How does a binder hold a largely helical surface where acidic side chains lie among nonpolar ones? Carboxylates are costly to take out of water without polar partners, while nonpolar groups favor being covered. Here a nanobody meets that problem on a DJ-1 family protein from Bacteroidales. All structures and effects come from computation, not from experiment.

Target: MNVSYLFLAPGFEEMEAIAVVDILRRGGLDVRTVSVGGGNEVTGAHQITIRADLSLEQIRPEEAECLIFPGGMPGAQHLSECEKLMTILQHHYDQERTVAAICAAPALVLSHLKTNRKLRVTCYPGFEKYLPDFEVVTDGVVVDGKMITGKGPGFAIPFGLAVLEQLRSAQVAGDVADGMLLL

Starting nanobody: QVQLVETGGGLVQAGGSLRLSCAASGSVELIKIVGWFRQAPGKEREFVATIRLSTGETYYADSVKGRFTISRDNGKNMVYLQMHSLKPEDTAIYYCAAIAYRLDRLGGRYAYWGQGTQVTVSS

Predicted complex (target, then binder):
Amino acid sequence: MNVSYLFLAPGFEEMEAIAVVDILRRGGLDVRTVSVGGGNEVTGAHQITIRADLSLEQIRPEEAECLIFPGGMPGAQHLSECEKLMTILQHHYDQERTVAAICAAPALVLSHLKTNRKLRVTCYPGFEKYLPDFEVVTDGVVVDGKMITGKGPGFAIPFGLAVLEQLRSAQVAGDVADGMLLL
Amino acid sequence: QVQLVETGGGLVQAGGSLRLSCAASGSVELIKIVGWFRQAPGKEREFVATIRLSTGETYYADSVKGRFTISRDNGKNMVYLQMHSLKPEDTAIYYCAAIAYRLDRLGGRYAYWGQGTQVTVSS
């Protein structure tokens, strides 16, 4: 029914972005990569360049099922500095739709959220200082209602499965994990 | 939660046959792999056979290859171990065990175990 968007800025973490897109598409989701802050080809933190499906101007944020923020430096910083994207994120959150962020992104991106909840999140070690109003834990993946966070690239796969489980079901996520030979 | 119950054990003469059954209940849709294990008195638990429920792909311990067949009936949530040409050294408590999808337990561990069923092979 609705599309999910994963945002790419120069310096994004390639493992996190690719793993999540791959897993969600295996689960049958319409997931589109969105370039932020440049042209449609985005070079990650480890020099892998990918062509995004869309630019930020082409998305339809009111129809989005999930907004997904990969980490990577300076990728996550560039996402946080895009005012249009942060406005989109706030509205999406206010509409109680799913938000997912991993690695540096929970700290740098989600710190922009205005919320009356003390959300339970994880982030890359050392970034906790950006989240003084959140309950920051050390778990690899945290699901707190419609907020899903991951610690770093080593958790990209379970993070992607957590998002899939939230958006569809444990059975769909389990079938994907089975087909990926993760079991 | 997943629960497993074995049936079909008993006493049989050497050269005979038995069929063990493993009935699964609870969150059965999350079960992806089922295995049979056995433990003889004074020995460690050992692997016997495994089946991936989605594909039917099987693998057997060398000691039972050619004599035992693992199979599944996904519609009944049952897994079977057909045992032929039984030997006294097959005497053991047989356990079925399952690997079920859990986000916090990736890596394929057998986390669910039945209570076991005794197989005794007389000479």
């Amino acid at each position: 029914m609705n599309v999910s968007y994963l945002f790419l800025a120069p310096g994004f973490e390639e493992m996190e972005a690719i793993a999540v897109v791959d897993i969600l598409r295996r689960g049958g989701l319409d997931v589109r990569t969105v370039s932020v802050g440049g042209g449609n080809e985005v070079t990650g933190a480890h020099q892998i360049t990918i062509r995004a499906d869309l630019s930020l101007e082409q998305i339809r944020p009111e129809e989005a099922e999930c907004l997904i923020f990969p980490g990577g430096m300076p990728g996550a910083q560039h996402l946080s500095e895009c005012e249009k994207l942060m406005t989109i994120l706030q509205h999406h959150y206010d509409q109680e739709r799913t938000v997912a962020a991993i690695c540096a992104a929970p700290a740098l991106v989600l710190s922009h959220l205005k919320t009356n909840r003390k959300l339970r999140v994880t982030c890359y070690p050392g970034f906790e200082k950006y989240l003084p109003d959140f309950e920051v834990v050390t778990d690899g993946v945290v699901v707190d209602g419609k907020m899903i966070t991951g610690k770093g690239p080593g958790f990209a796969i379970p993070f992607g499965l957590a998002v899939l489980e939230q958006l569809r079901s444990a059975q769909v996520a389990g079938d994907v994990a089975d087909g990926m030979l993760l079991l | 939660q997943v629960q497993l119950v074995e049936t079909g054990g008993g006493l049989v003469q050497a050269g005979g046959s038995l069929r063990l059954s493993c009935a699964a209940s609870g969150s059965v849709e999350l079960i992806k792999i089922v295995g049979w294990f056995r433990q003889a008195p004074g020995k460690e638990r050992e692997f016997v056979a495994t089946i991936r429920l989605s594909t039917g792909e099987t693998y057997y311990a060398d000691s039972v290859k050619g004599r035992f067949t693992i199979s599944r009936d996904n519609g009944k949530n049952m897994v079977y171990l057909q045992m032929h040409s039984l030997k006294p050294e097959d005497t053991a408590i047989y356990y079925c065990a399952a690997i079920a999808y859990r986000l916090d337990r990736l890596g394929g561990r057998y986390a669910y175990w039945g209570q076991g069923t005794q197989v005794t092979v007389s000479s």

Numbering runs sequentially along each chain, not by an antibody scheme. Each trial makes replacements in the parent sequence, the best nanobody so far, and is compared with it.

In the binder's CDR3, Tyr101 hydrogen-bonds to target Glu165 and rests on Ala173, Gly174 and Ala177, while Leu103 covers target Pro158, Leu161 and Ala162. Do asparagine in place of Tyr101 and phenylalanine in place of Leu103 make a better or a worse binder?

Prediction: A far worse binder. No reliable bound arrangement emerges, and this trial cannot separate the two replacements.

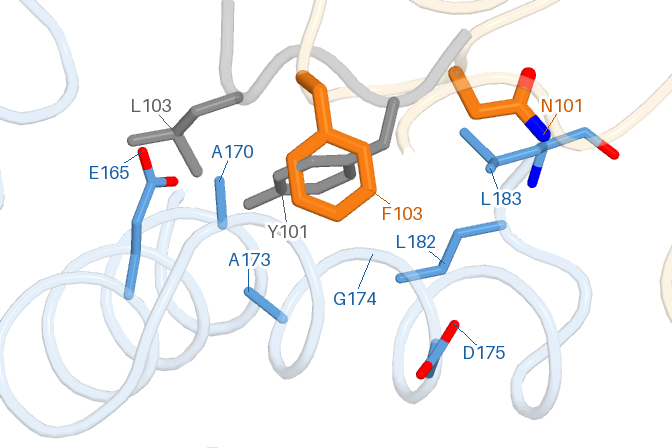
Asn101 and Phe103 overlaid on the parent's pose near target Glu165 and Gly174, with old side chains gray, new ones orange and target residues blue. The close-ups each come from a single predicted structure, whose polar contacts are dashed; the discussion ignores those that don't recur across predictions.

Binder Leu106 lies against target Pro158 and Leu161. Does phenylalanine in its place push affinity up or down?

Prediction: Down, sharply. The nanobody has no convincing placement, perhaps because a rigid ring fits poorly where branched leucine sat.

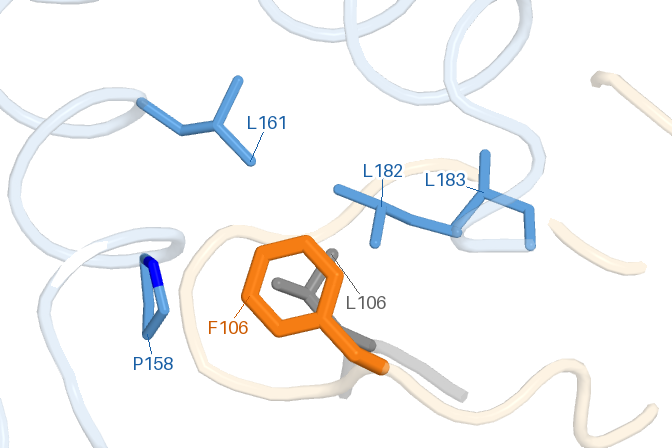
Phenylalanine in place of Leu106, with target Pro158 and Leu161.

Tyr110, in CDR3, makes no lasting target contact. Would phenylalanine in its place hurt the binder's grip?

Prediction: No, binding should hold steady. Phe110 also stays clear of the target, although binder Tyr101 gains contact with target Ala170. The replacement is not kept.

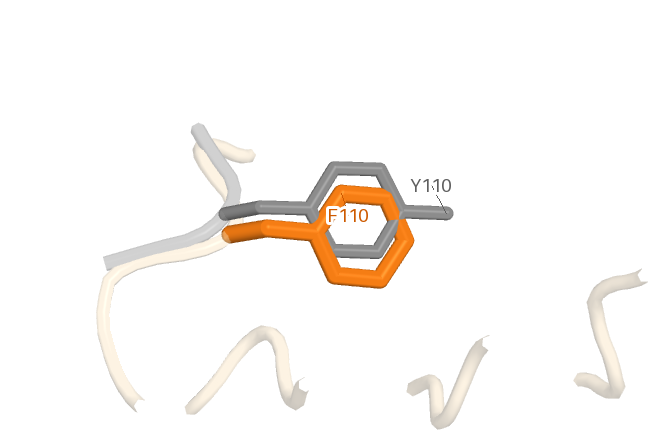
Phenylalanine in place of Tyr110, with no target residue close enough to draw.

How does binding shift, if at all, with aspartate in place of Tyr101, the partner of target Glu165?

Prediction: It shifts far downward, leaving no dependable pose. Aspartate removes the ring and probably brings negative charge too near an acidic surface.

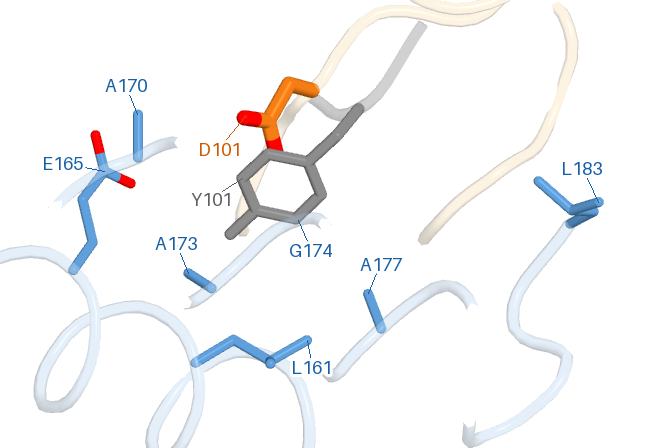
Aspartate in place of Tyr101, with target Glu165 and Ala173.

Ser54, in CDR2, hydrogen-bonds to target Asp178, as binder Tyr101 does to target Glu165. With asparagine in place of Ser54 and tryptophan in place of Tyr101, should the variant bind worse than the parent sequence?

Prediction: Yes, far worse. The complex is too uncertain to assign contacts. Either larger side chain might disrupt a closely spaced hydrogen bond.

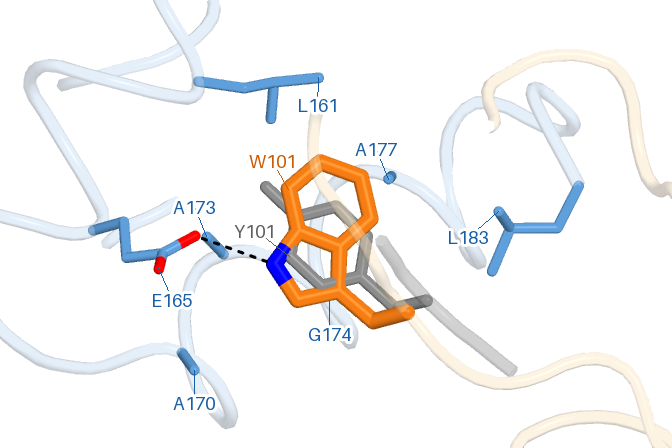
Tryptophan in place of Tyr101, with target Glu165 and Ala177.

Is serine in place of Leu106, which touches target Pro158 and Leu161, positive, negative or null for affinity?

Prediction: Strongly negative, most likely. No credible pose remains. Small, polar serine presumably cannot cover this nonpolar patch, and the phenylalanine result suggests that shape matters too.

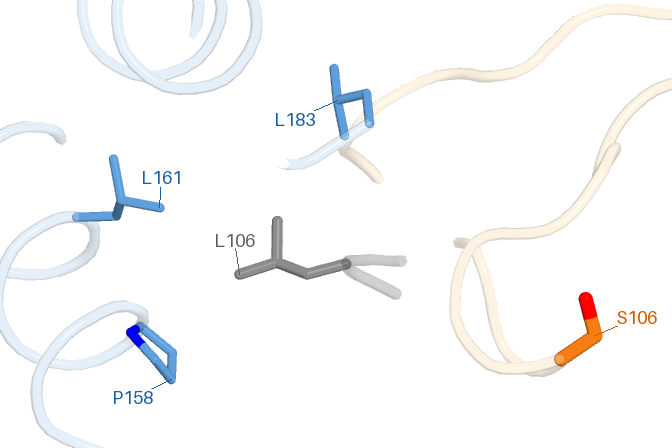
Serine in place of Leu106, overlaid on the parent's pose near target Pro158 and Leu161.

Glu29, in CDR1, leans on target Gln171. Does lysine in its place make a better or a worse binder?

Prediction: A much worse binder, with no settled position on the target. The old contact does not explain this, but adding positive charge near an acidic site evidently guarantees nothing.

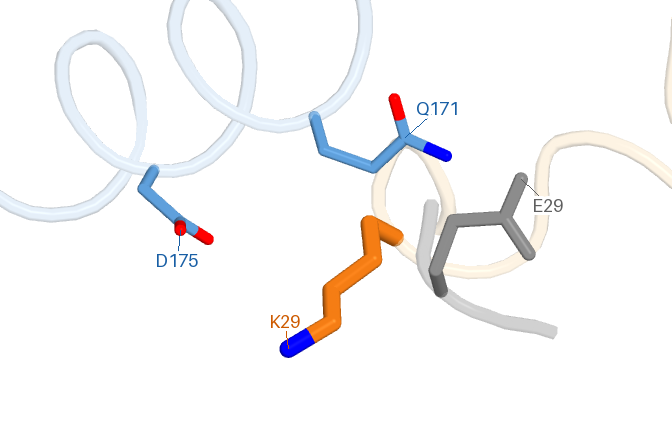
Lysine in place of Glu29, with target Gln171 and Asp175.

Neither Arg105 nor Tyr110 in CDR3 touches the target consistently. Do asparagine in place of Arg105 and phenylalanine in place of Tyr110 push affinity up or down?

Prediction: Up, and both enter the parent sequence. Asn105 only grazes target Leu183, Phe110 still has no regular partner, and binder Gly107 loses its backbone hydrogen bond to target Leu182. Phe110 alone changes little, which points to Asn105 or the combination, but the contacts do not explain the gain.

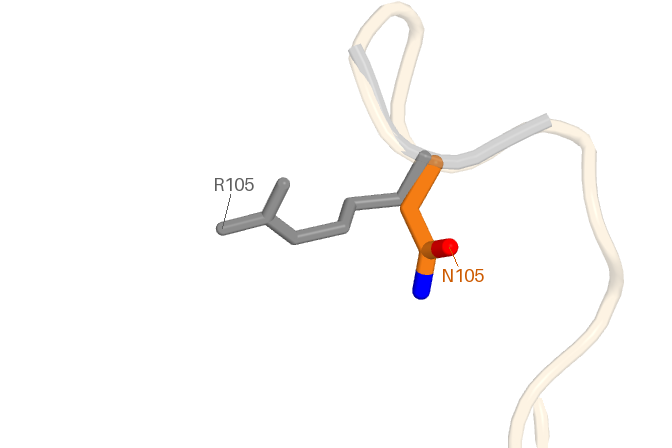
Asparagine in place of Arg105, with no target residue near enough to show.

Binder Tyr101 still spans target Glu165, Ala173, Gly174 and Ala177. Would arginine in its place hurt the grip?

Prediction: Yes, it would greatly weaken binding. Arginine could in principle pair with glutamate, yet no trustworthy complex forms. Its flexible chain may be a poor substitute for a flat ring on these small residues.

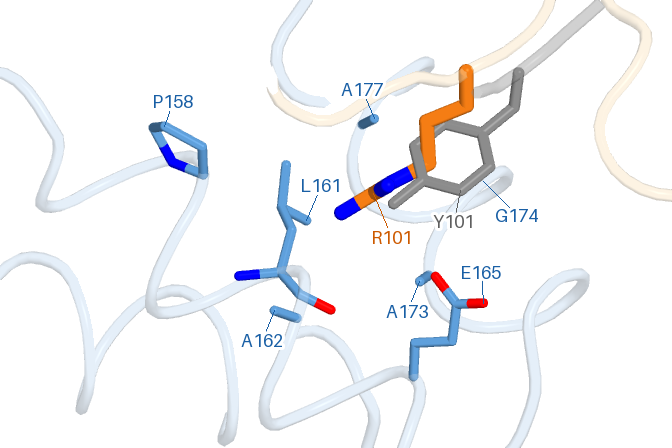
Arginine in place of Tyr101, with target Leu161 and Glu165.

Binder Leu30 touches target Ala170, while binder Arg52 forms a salt bridge with target Asp178 and hydrogen-bonds to the Leu183 backbone. How does binding shift with phenylalanine in place of Leu30 and lysine in place of Arg52?

Prediction: It shifts steeply downward, and the pose becomes uncertain. Lysine keeps the charge but lacks arginine's spread of hydrogen-bond donors, and phenylalanine adds bulk. Either could be responsible.

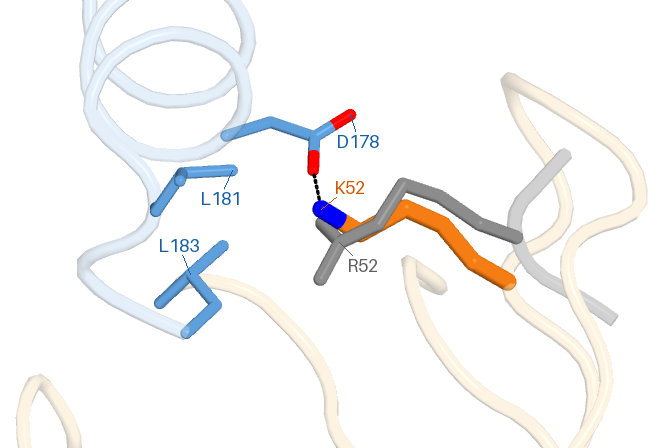
Lysine in place of Arg52, with target Asp178 and Leu183.

Binder Arg52 and Tyr101 engage target Asp178 and Glu165, respectively. With asparagine in place of Arg52 and serine in place of Tyr101, should binding be worse than for the parent sequence?

Prediction: Yes, much worse, with no clear binding geometry. The shorter side chains probably cannot reach those carboxylates, though their separate costs are unknown.

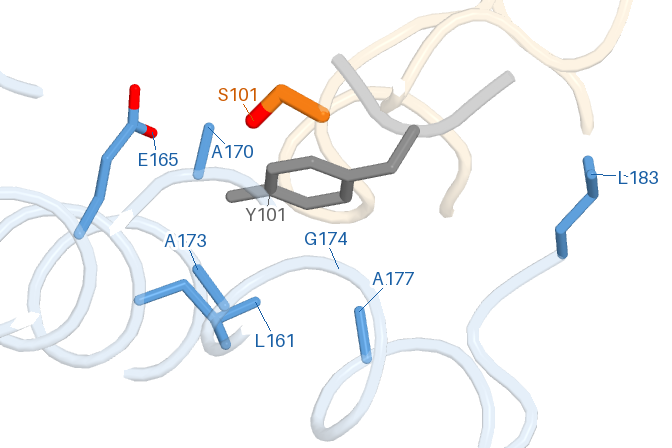
Serine in place of Tyr101, with target Glu165 and Gly174.

Lys32, in CDR1, forms a salt bridge with target Asp175 and touches Gly174, Asp178 and Leu183. Is arginine in its place positive, negative or null for affinity?

Prediction: Negative, most likely. Arg32 keeps those contacts and adds a hydrogen bond to the backbone of target Gln171, so the contacts leave the loss unexplained.

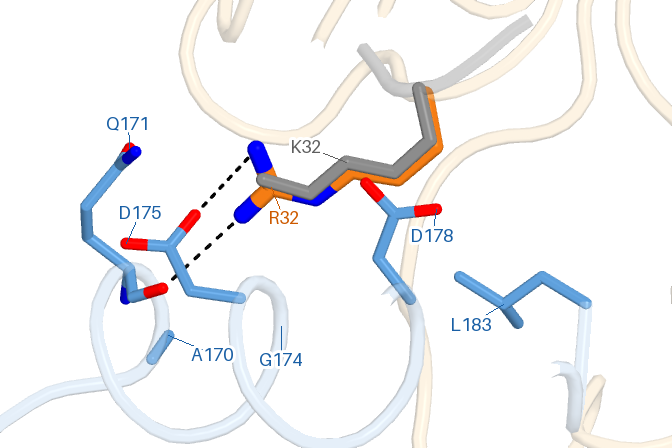
Arginine in place of Lys32, with target Gln171 and Asp175.

Binder Leu103 sits on target Pro158, Leu161 and Ala162. Does lysine in its place make a better or a worse binder?

Prediction: A worse binder. Lys103 retains target Ala162 and gains a salt bridge with Glu165, but leaves Pro158 and Leu161. The ion pair apparently does not repay the lost nonpolar contact.

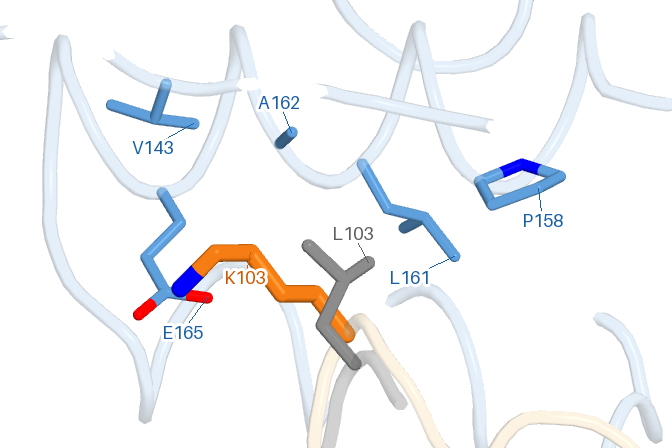
Lysine in place of Leu103, with target Pro158, Ala162 and Glu165.

Does tyrosine in place of Lys32, the salt-bridge partner of target Asp175, push affinity up or down?

Prediction: Up, and Tyr32 joins the parent sequence. It lies against target Gly174, Asp175, Asp178 and Leu183, and hydrogen-bonds to the Asp175 side chain and the backbones of Gln171 and Asp175. Binder Leu30 also gains contact with target Gln171. A ring that covers the helix while supplying a hydroxyl plausibly outweighs the salt bridge.

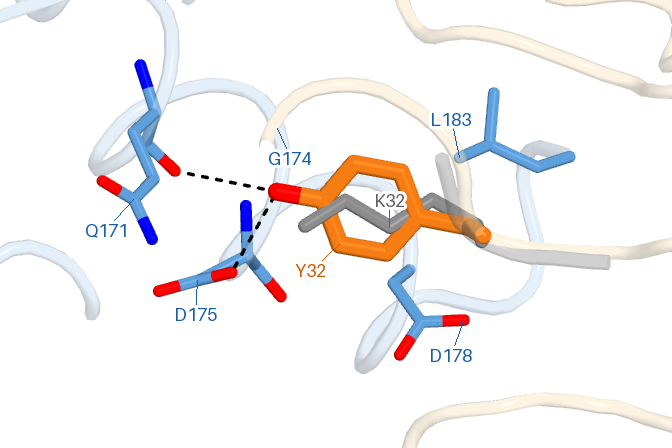
Tyrosine in place of Lys32, with target Gln171, Gly174 and Asp175.

Binder Tyr32 now bonds to target Gln171 and Asp175, while binder Gly107 just brushes target Leu182. Would histidine in place of Tyr32 and phenylalanine in place of Gly107 hurt the grip?

Prediction: Yes, they would weaken binding. His32 keeps the packing but loses the hydrogen bonds, while Phe107 rests on target Leu182 and restores the backbone bond to it. The missing hydroxyl may outweigh those gains, but neither replacement is tested alone.

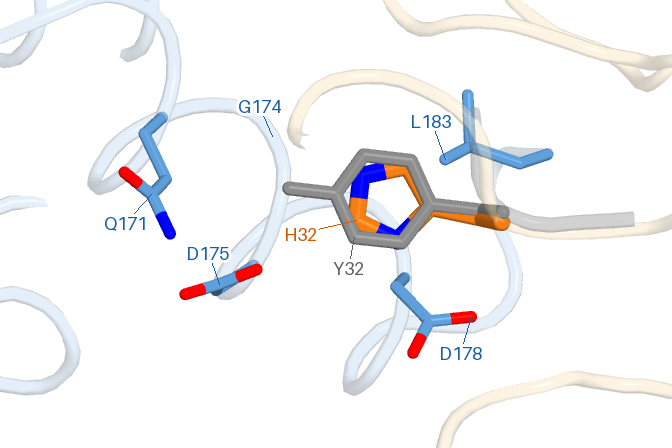
Histidine in place of Tyr32, with target Gln171 and Asp175.

Binder Tyr101 now touches target Ala170 as well as its original partners. How does binding shift with asparagine in its place, as the only replacement?

Prediction: It shifts far downward, again without a reliable pose. Asparagine is thus damaging even with binder Leu103 intact, probably because it cannot both cover the helix and reach target Glu165.

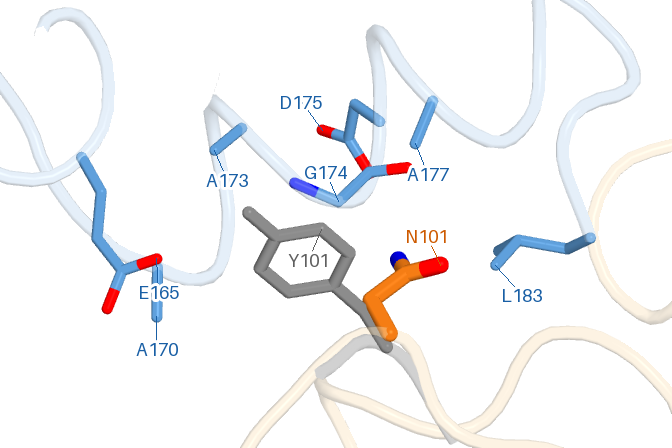
Asparagine in place of Tyr101, overlaid on the parent's pose near target Glu165 and Ala170.

With tyrosine in place of Leu106, which still meets target Pro158 and Leu161, should the variant bind worse than the parent sequence?

Prediction: Yes, worse. Tyr106 keeps those partners and adds target Leu182. Taken with the phenylalanine and serine results, this suggests that leucine's fit matters more than wider contact.

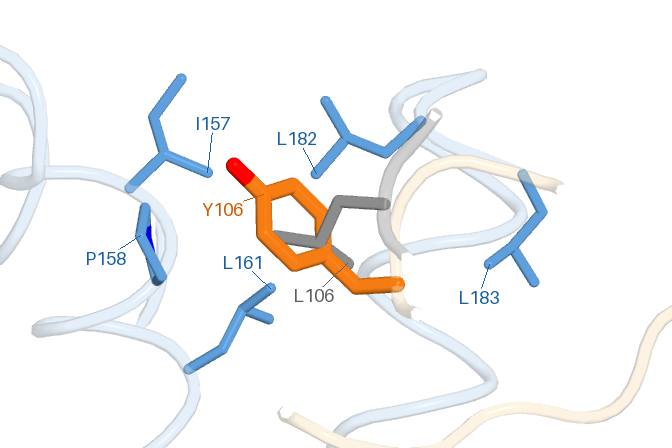
Tyrosine in place of Leu106, with target Pro158, Leu161 and Leu182.

Binder Tyr32 hydrogen-bonds to target Gln171 and Asp175, and binder Tyr101 to target Glu165. Are glutamine in place of Tyr32 and phenylalanine in place of Tyr101 together positive, negative or null for affinity?

Prediction: Strongly negative, most likely, with no well-defined complex. Position 32 loses its ring and position 101 its hydroxyl, and either loss could account for the result.

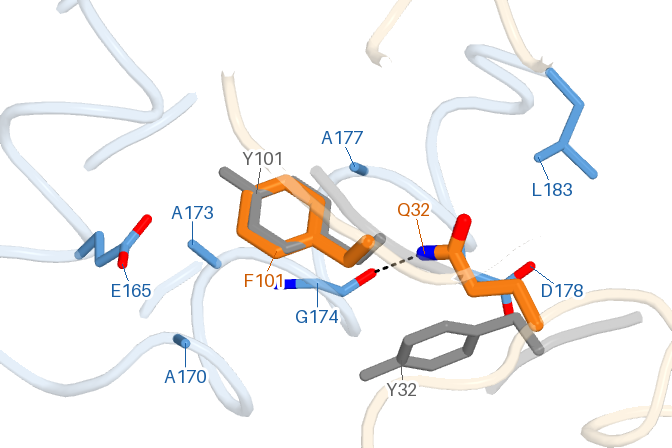
Glutamine in place of Tyr32 and phenylalanine in place of Tyr101, with target Glu165, Gly174 and Asp178.

The best design overall carries Tyr32, Asn105 and Phe110. It is predicted to bind far better than the starting nanobody, with moderate confidence in its modelled interface.

Final nanobody: QVQLVETGGGLVQAGGSLRLSCAASGSVELIYIVGWFRQAPGKEREFVATIRLSTGETYYADSVKGRFTISRDNGKNMVYLQMHSLKPEDTAIYYCAAIAYRLDNLGGRFAYWGQGTQVTVSS

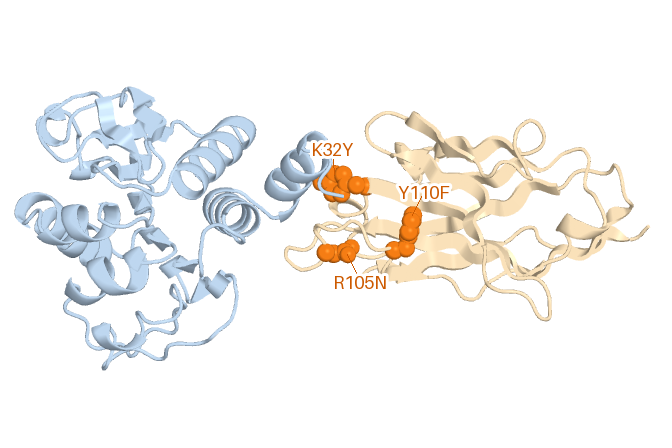
The final complex, with the target pale blue, the binder pale orange and side chains that differ from the start as orange spheres.

For this target, the predictions favor tyrosines at binder positions 32 and 101, with rings against the helix around target Gly174 and hydrogen bonds to Asp175 and Glu165, respectively. They also favor leucines at binder positions 103 and 106, over target Pro158 and Leu161. Binder Arg52 and Ser54 supply polar partners for target Asp178, and binder Leu30 covers target Ala170, although these three are changed only in pairs with other positions. Binder Glu29 is worth keeping, as is Asn105 alongside Phe110, for reasons the contacts do not reveal.

The predictions argue against small or charged side chains at binder position 101, rings or serine at 106, lysine at 29 or 103, and arginine at 32. Acidic as this site is, they favor close packing with well-placed hydrogen bonds over added positive charge.